# Fitting a minibinder to a Stenotrophomonas DUF4189 protein

The surface this binder covers has a helix on one side, a strand on the other, and an arginine-bearing loop joining them. It belongs to a DUF4189 domain-containing protein from Stenotrophomonas.

Target sequence: MNWKHAVSLALLLPVSSAASAASAITYDKDGRYGYSMNQSSLTTAMQQSLHYCAARSRNCGQSASTTSEGYSAIATGTIALGFALGEKTADAAQRKAERMCRERANDCTLALLWREIPPRHIEPPQLPGTPAPAPAMTPALMPTPASRTDQPG

The starting minibinder has 63 residues, with four strands and a short helix: QDDIRLWVYEVPPEKGDDGVEEVDIFILERDGEYTAYIVKTYRDDDGNYFSKMKFVPFLSLFQ

Every structure here is a model, and every verdict on binding is a prediction drawn from the modeled interface, with nothing measured. Each step makes one or two swaps in the template, the best design so far, and is compared with it.

## Step 1: R30L

With R30L, computed binding goes down. The binder's Arg30 hydrogen-bonds to the backbone of target Ala54 and lies against target Arg58, despite their shared charge. Leucine's side chain cannot make that bond, a possible cause, though the variant has no reliable pose.

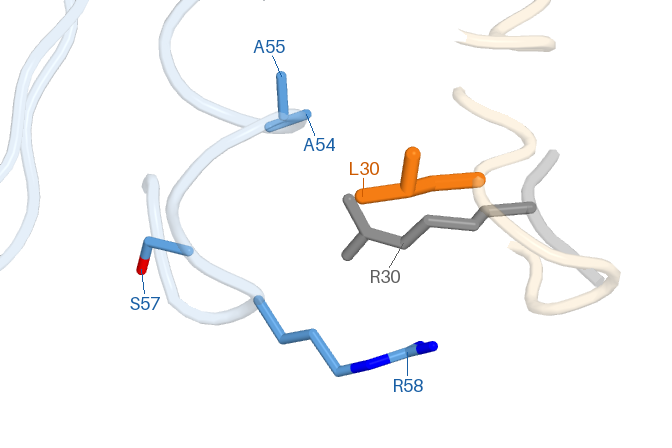
R30L near target Ala54 and Arg58, overlaid on the template's pose, with the old side chain gray, the new one orange and target residues blue. Dashes in these pictures mark polar contacts in a single prediction; a bond that most other predictions lack is treated as absent in the text.

## Step 2: I4E/L61F

The predicted effect of I4E/L61F is negative. Binder Ile4 rests on target His51, Ala54 and Ala55, while binder Leu61 only grazes the target. Glutamate may suit that largely nonpolar patch poorly, but the placement is uncertain and either swap could be responsible.

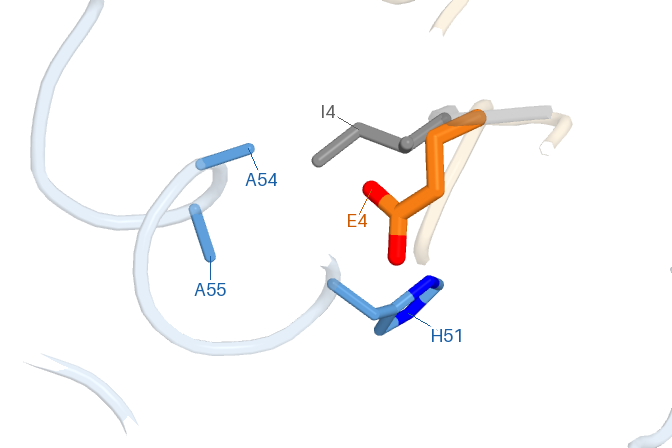
I4E overlaid on the template's pose beside target His51, Ala54 and Ala55.

## Step 3: R30E/N48S

R30E/N48S is expected to be a much weaker binder. It replaces both Arg30 and the binder's Asn48, which hydrogen-bonds to target Ser68. An acid facing target Arg58 sounds attractive, but no trustworthy pose emerges to support such a pairing.

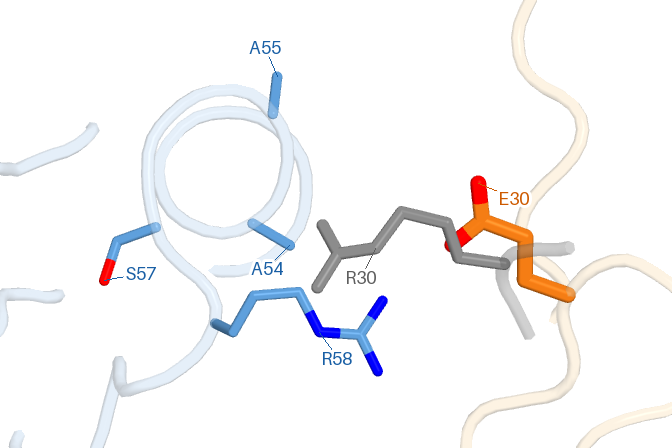
R30E with target Ala54, Ala55, Ser57 and Arg58.

## Step 4: I25Y/F26K

I25Y/F26K brings a predicted loss. Binder Ile25 has no steady target contact, whereas its neighbor Phe26 lies across Met46, Gln47 and Leu50 of the target helix. Burying lysine there would probably be costly, although the pose is unresolved and the swaps cannot be separated.

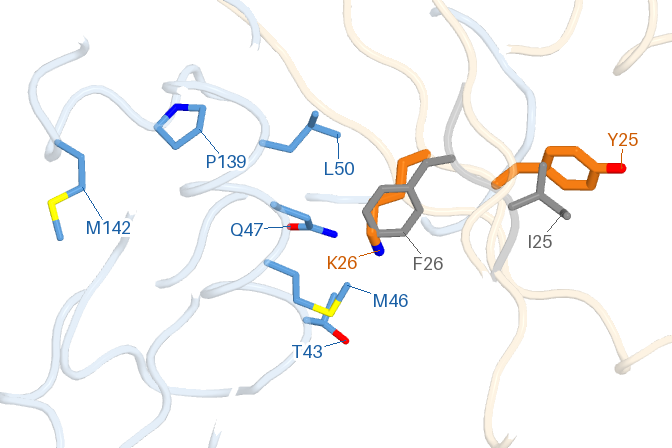
I25Y/F26K with target residues including Met46, Gln47 and Leu50.

## Step 5: R5E/R30Y

R5E/R30Y is predicted to be damaging. The binder's Arg5 has no lasting hold on the target, so suspicion falls on losing Arg30's bond to target Ala54. With two swaps and no dependable pose, that remains a guess.

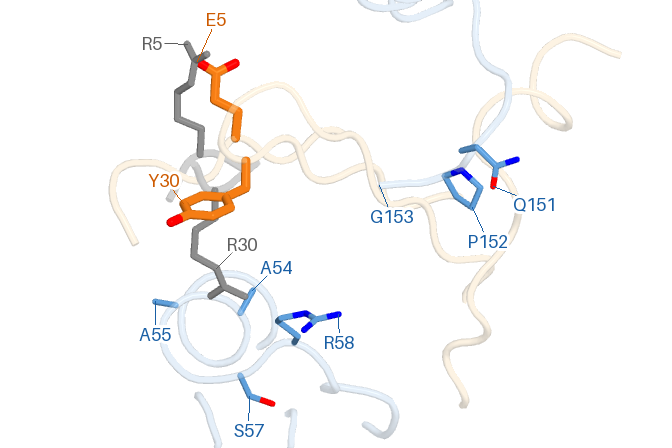
R5E/R30Y with target residues including Ala54, Arg58 and Pro152.

## Step 6: S51A

Computed binding goes up sharply with S51A, which becomes the template. Ser51, on the binder's fourth strand, touches target Met46 and hydrogen-bonds to target Ser65. Alanine gives up the side-chain bond, keeps the backbone one, and nestles against both Leu42 and Met46 of the target.

As the pose shifts, binder Asp24 bonds to target Thr43, and binder Thr41 replaces Tyr49 against target Leu42. A small nonpolar side chain seems to suit this greasy spot better than a hydroxyl.

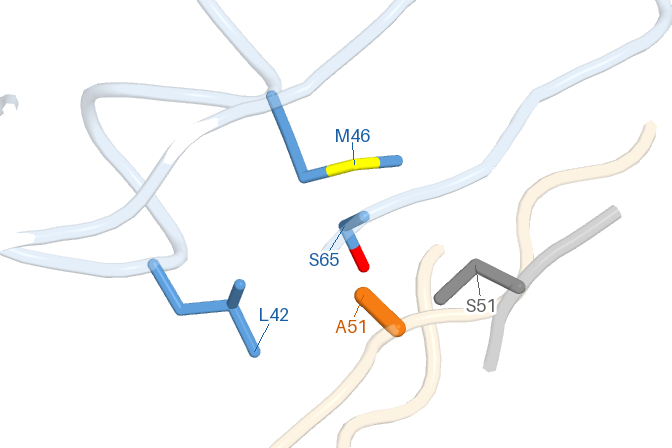
S51A with target Leu42, Met46 and Ser65.

## Step 7: L6I

L6I gives a predicted gain and is carried forward. On the binder's first strand, isoleucine retains leucine's contacts with target Gln47 and Leu50. In an adjusted pose it also reaches target His51 and adds a backbone hydrogen bond to Gln47. Its branching near the backbone favors strands and may help seat this one.

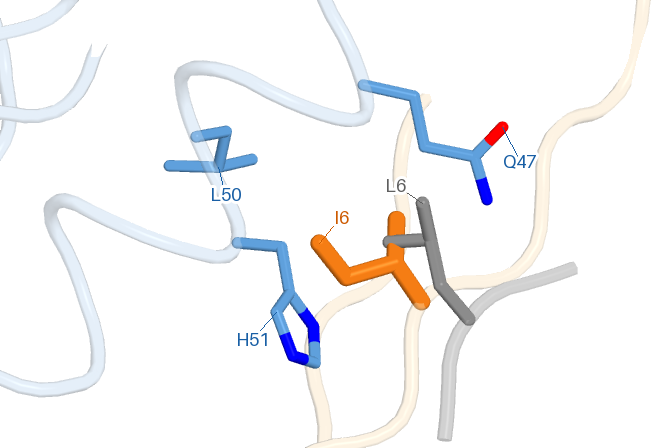
L6I with target Gln47, Leu50 and His51.

## Step 8: R5Y/F50L

The predicted effect of R5Y/F50L is strongly negative. The binder's new Tyr5 just brushes target Arg148, and its Leu50 meets target Ala64, where phenylalanine skimmed Leu42 and Ser65. Meanwhile binder Asn48 leaves target Ser68, and binder Thr41 yields target Leu42 to Tyr49. That rearrangement may outweigh the new contacts.

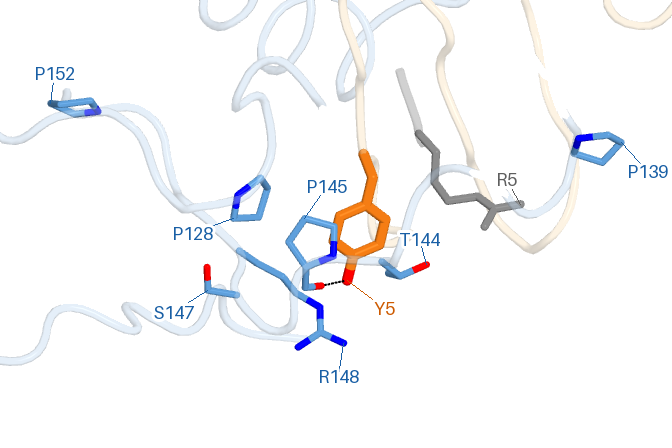
R5Y with target residues including Pro145, Ser147 and Arg148.

## Step 9: R30E

R30E on its own produces a large predicted loss. Glutamate loses the bond to target Ala54 and finds no steady partner. The binder shifts, and its Asp31 loses a salt bridge with target Arg58. Arginine's reach and hydrogen-bond donors apparently matter more here than opposite charge.

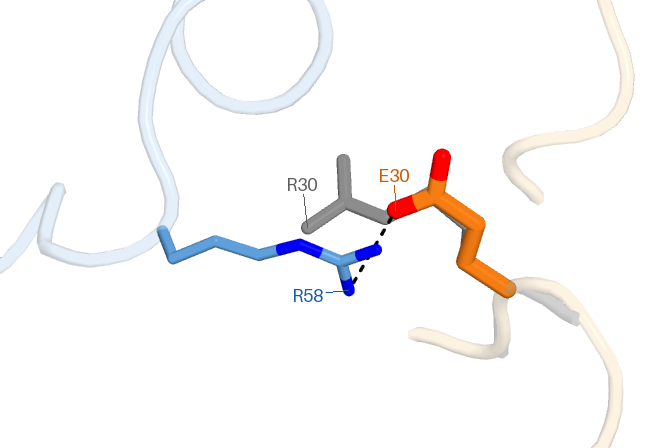
R30E near target Arg58, with the old binder overlaid on the new pose.

## Step 10: F26N/Y34N

Computed binding goes down steeply for F26N/Y34N, and the model cannot place the variant reliably. Binder Tyr34 has no steady target contact, but Phe26 now spans target Thr43, Met46, Gln47 and Leu50. As in step 4, trading this ring for a polar side chain is the likelier cause, though unproven.

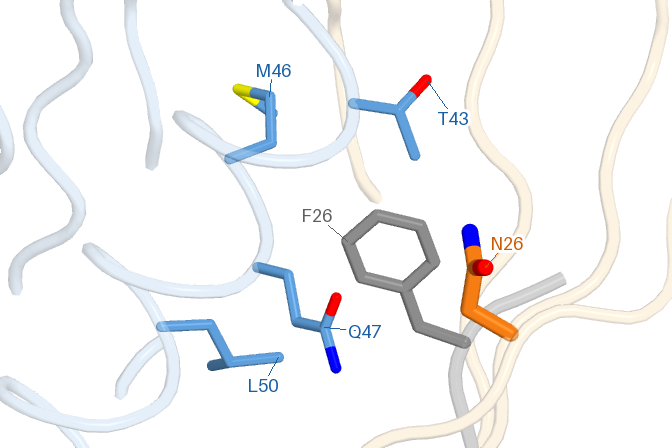
F26N overlaid on the template's pose beside target Thr43, Met46, Gln47 and Leu50.

## Step 11: R30Q/F50Q

R30Q/F50Q is expected to be a weaker binder. Its Gln30 preserves the bond to target Ala54 but no longer leans on target Arg58, while Gln50 stays as peripheral as phenylalanine was. Binder Leu28 slides from target Leu50 to Ala54, and binder Tyr49 loses its backbone pairing with target Thr67. Keeping the Ala54 bond is not enough in this pair.

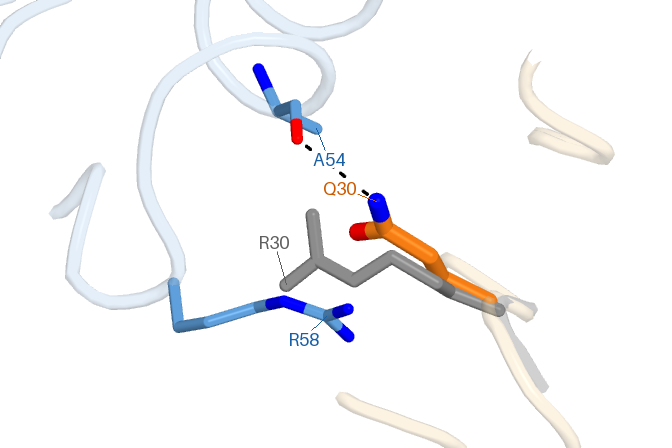
R30Q near target Ala54 and Arg58, with the old binder overlaid on the new pose.

## Step 12: Y9F/A51S

Y9F/A51S is predicted to be damaging. Without its hydroxyl, binder residue 9 cannot bond to the backbone of target Leu141, and it loses contact. The restored Ser51 leaves target Leu42 and Met46 and pairs with target Ser63, while binder Tyr49 pairs with target Ser65. The strand appears to slip out of register, which fits step 6, although Y9F may contribute.

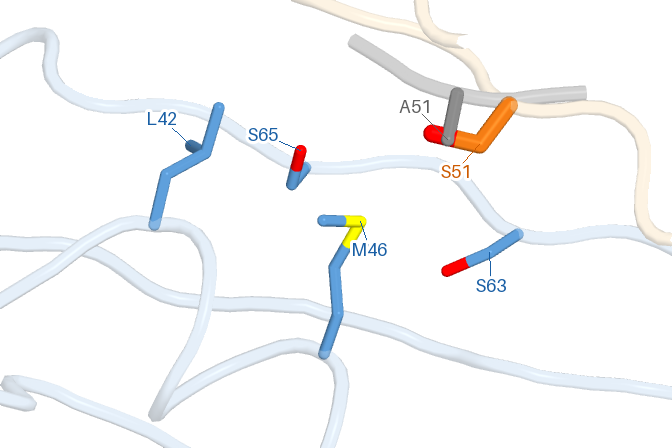
A51S with target Leu42, Met46, Ser63 and Ser65.

## Step 13: I27K

I27K carries a heavy predicted loss, with no credible pose. Binder Ile27 makes no steady target contact, so the contacts do not explain it. Lysine might disturb the binder's own sheet.

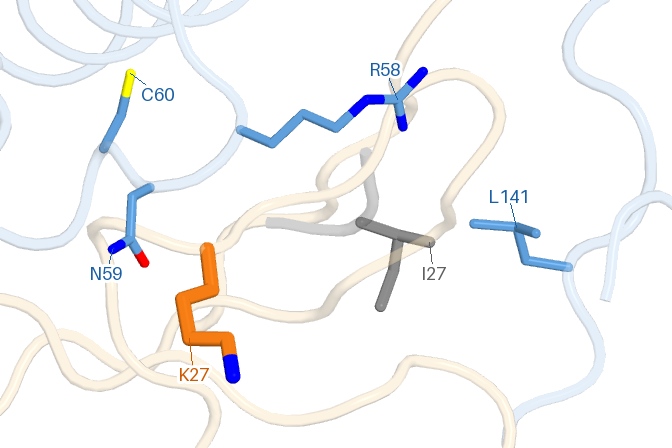
I27K overlaid on the template's pose near target Arg58, Asn59, Cys60 and Leu141.

## Step 14: W7D/Y49R

W7D/Y49R is predicted to be advantageous, and both swaps join the template. Neither tryptophan nor aspartate at binder position 7 holds the target steadily, and binder Arg49 keeps the backbone bonds that tyrosine made to target Thr67. The pose moves, but the contacts leave the improvement unexplained.

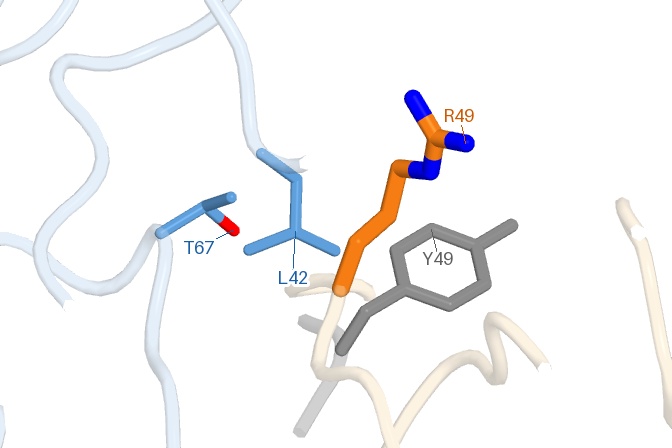
Y49R with target Leu42 and Thr67.

## Step 15: F55K/F58Y

With F55K/F58Y, computed binding goes up, making this the new template. Binder Phe55 lay on target Asn59, Cys60 and Gly61, whereas lysine only skims Arg58 and Cys60. Binder position 58 has no steady contact before or after. In the shifted pose, binder Arg30 settles against target Ala54 and binder Glu33 loses its salt bridge to target Arg58. These changes offer no clear reason for the gain.

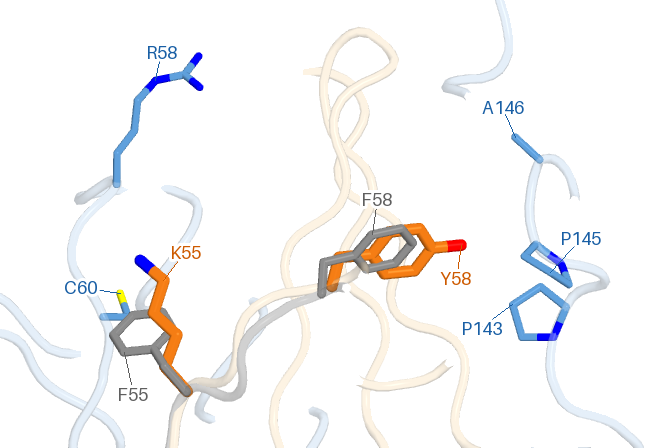
F55K/F58Y near target Arg58, Cys60 and Pro145, with the old binder overlaid on the new pose.

## Step 16: A51K

The predicted effect of A51K is negative. Lysine keeps alanine's contacts and extends to target Thr43, but the binder's Glu22 and Asp24 both lose their bonds to that threonine. Binder Arg49 also loses its backbone pairing with target Thr67, though Glu33 regains its salt bridge. The long, charged side chain probably crowds a site that suits alanine.

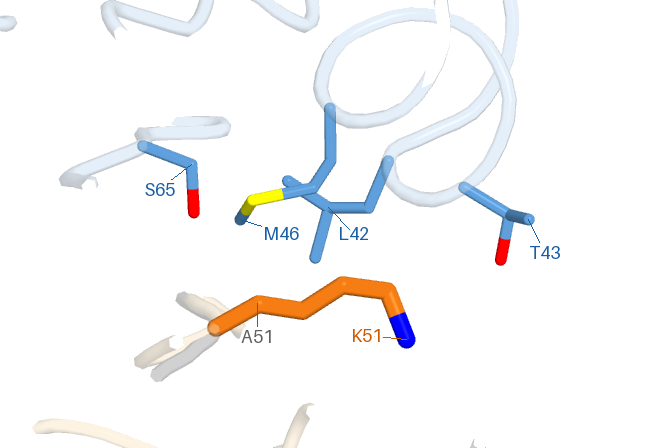
A51K with target Leu42, Thr43, Met46 and Ser65.

## Step 17: E22T/Y37K

E22T/Y37K is expected to be a far weaker binder. In the template, binder Glu22 bonds to target Thr43, while binder Tyr37 covers target Leu50 and bonds to the backbone of Cys60. Lysine is a poor stand-in for that ring, but the pose is uncertain and either swap could matter.

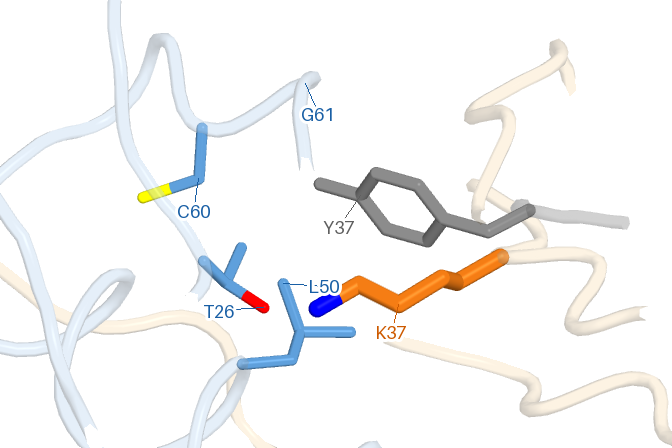
Y37K overlaid on the template's pose beside target Thr26, Leu50, Cys60 and Gly61.

## Step 18: D31Y/M53T

A predicted loss follows D31Y/M53T. Tyrosine at binder position 31 forfeits the salt bridge to target Arg58 and finds no replacement. Binder Met53 stretched along target Gly61, Gln62 and Ser63, but the shorter threonine only hydrogen-bonds to Ser63. That bond seems too little compensation, especially as binder Arg30 also stops packing against target Ala54.

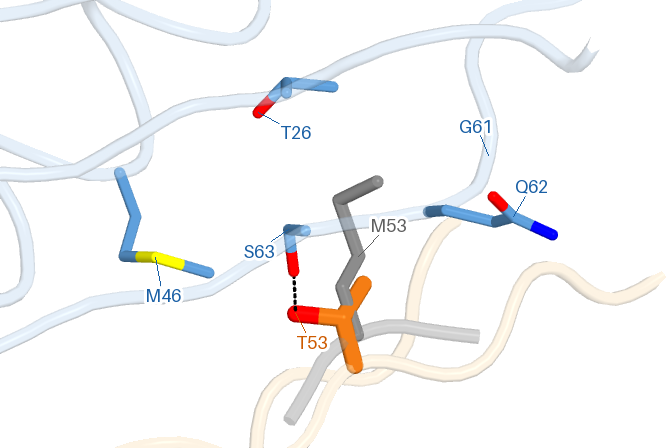
M53T with target Met46, Gly61, Gln62 and Ser63.

## Step 19: K55R

K55R is predicted to be tolerated, with essentially no change, so the template keeps lysine. The binder's arginine bonds to the backbone of target Arg58, and its Glu33 recovers the salt bridge with that residue. These bonds may be too exposed to water to add much.

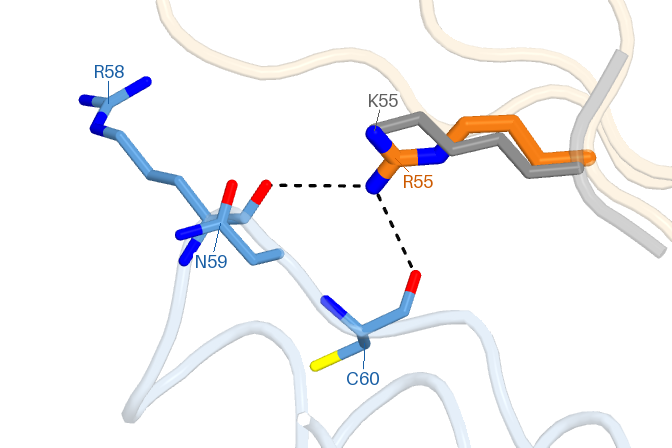
K55R with target Arg58, Asn59 and Cys60.

## What this target wants

The best design comes from step 15 and carries L6I/W7D/Y49R/S51A/F55K/F58Y. Its interface is modeled with confidence, and its predicted binding is far stronger than the starting design's.

Final sequence: QDDIRIDVYEVPPEKGDDGVEEVDIFILERDGEYTAYIVKTYRDDDGNRFAKMKKVPYLSLFQ

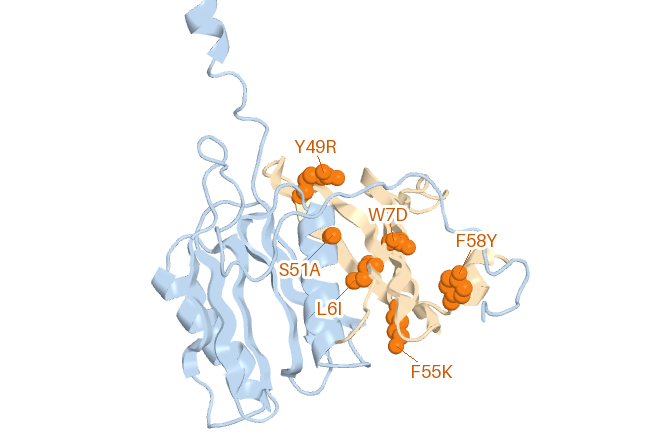
The final complex, with the target pale blue, the binder pale orange and side chains changed from the start as orange spheres.

The predictions favor nonpolar cover for the target helix from Leu42 to Ala55. Swaps made alone support a small alanine at binder position 51, against target Leu42 and Met46, and isoleucine at position 6. The binder's Ile4, Phe26 and Tyr37 also cover this helix, and its Met53 lies along the target strand, though their importance is inferred from paired swaps.

Around that core, the models favor binder Arg30 reaching the backbone of target Ala54, with binder Asp31 facing target Arg58. They also retain binder Glu22 and Asp24 at target Thr43, and backbone bonds from binder positions 49 and 51 to target Thr67 and Ser65. Binder position 55 takes lysine or arginine about equally well.

The predictions argue against serine or lysine at binder position 51, leucine or glutamate at 30, lysine at 27 and, less certainly, polar replacements for the rings at 26 and 37.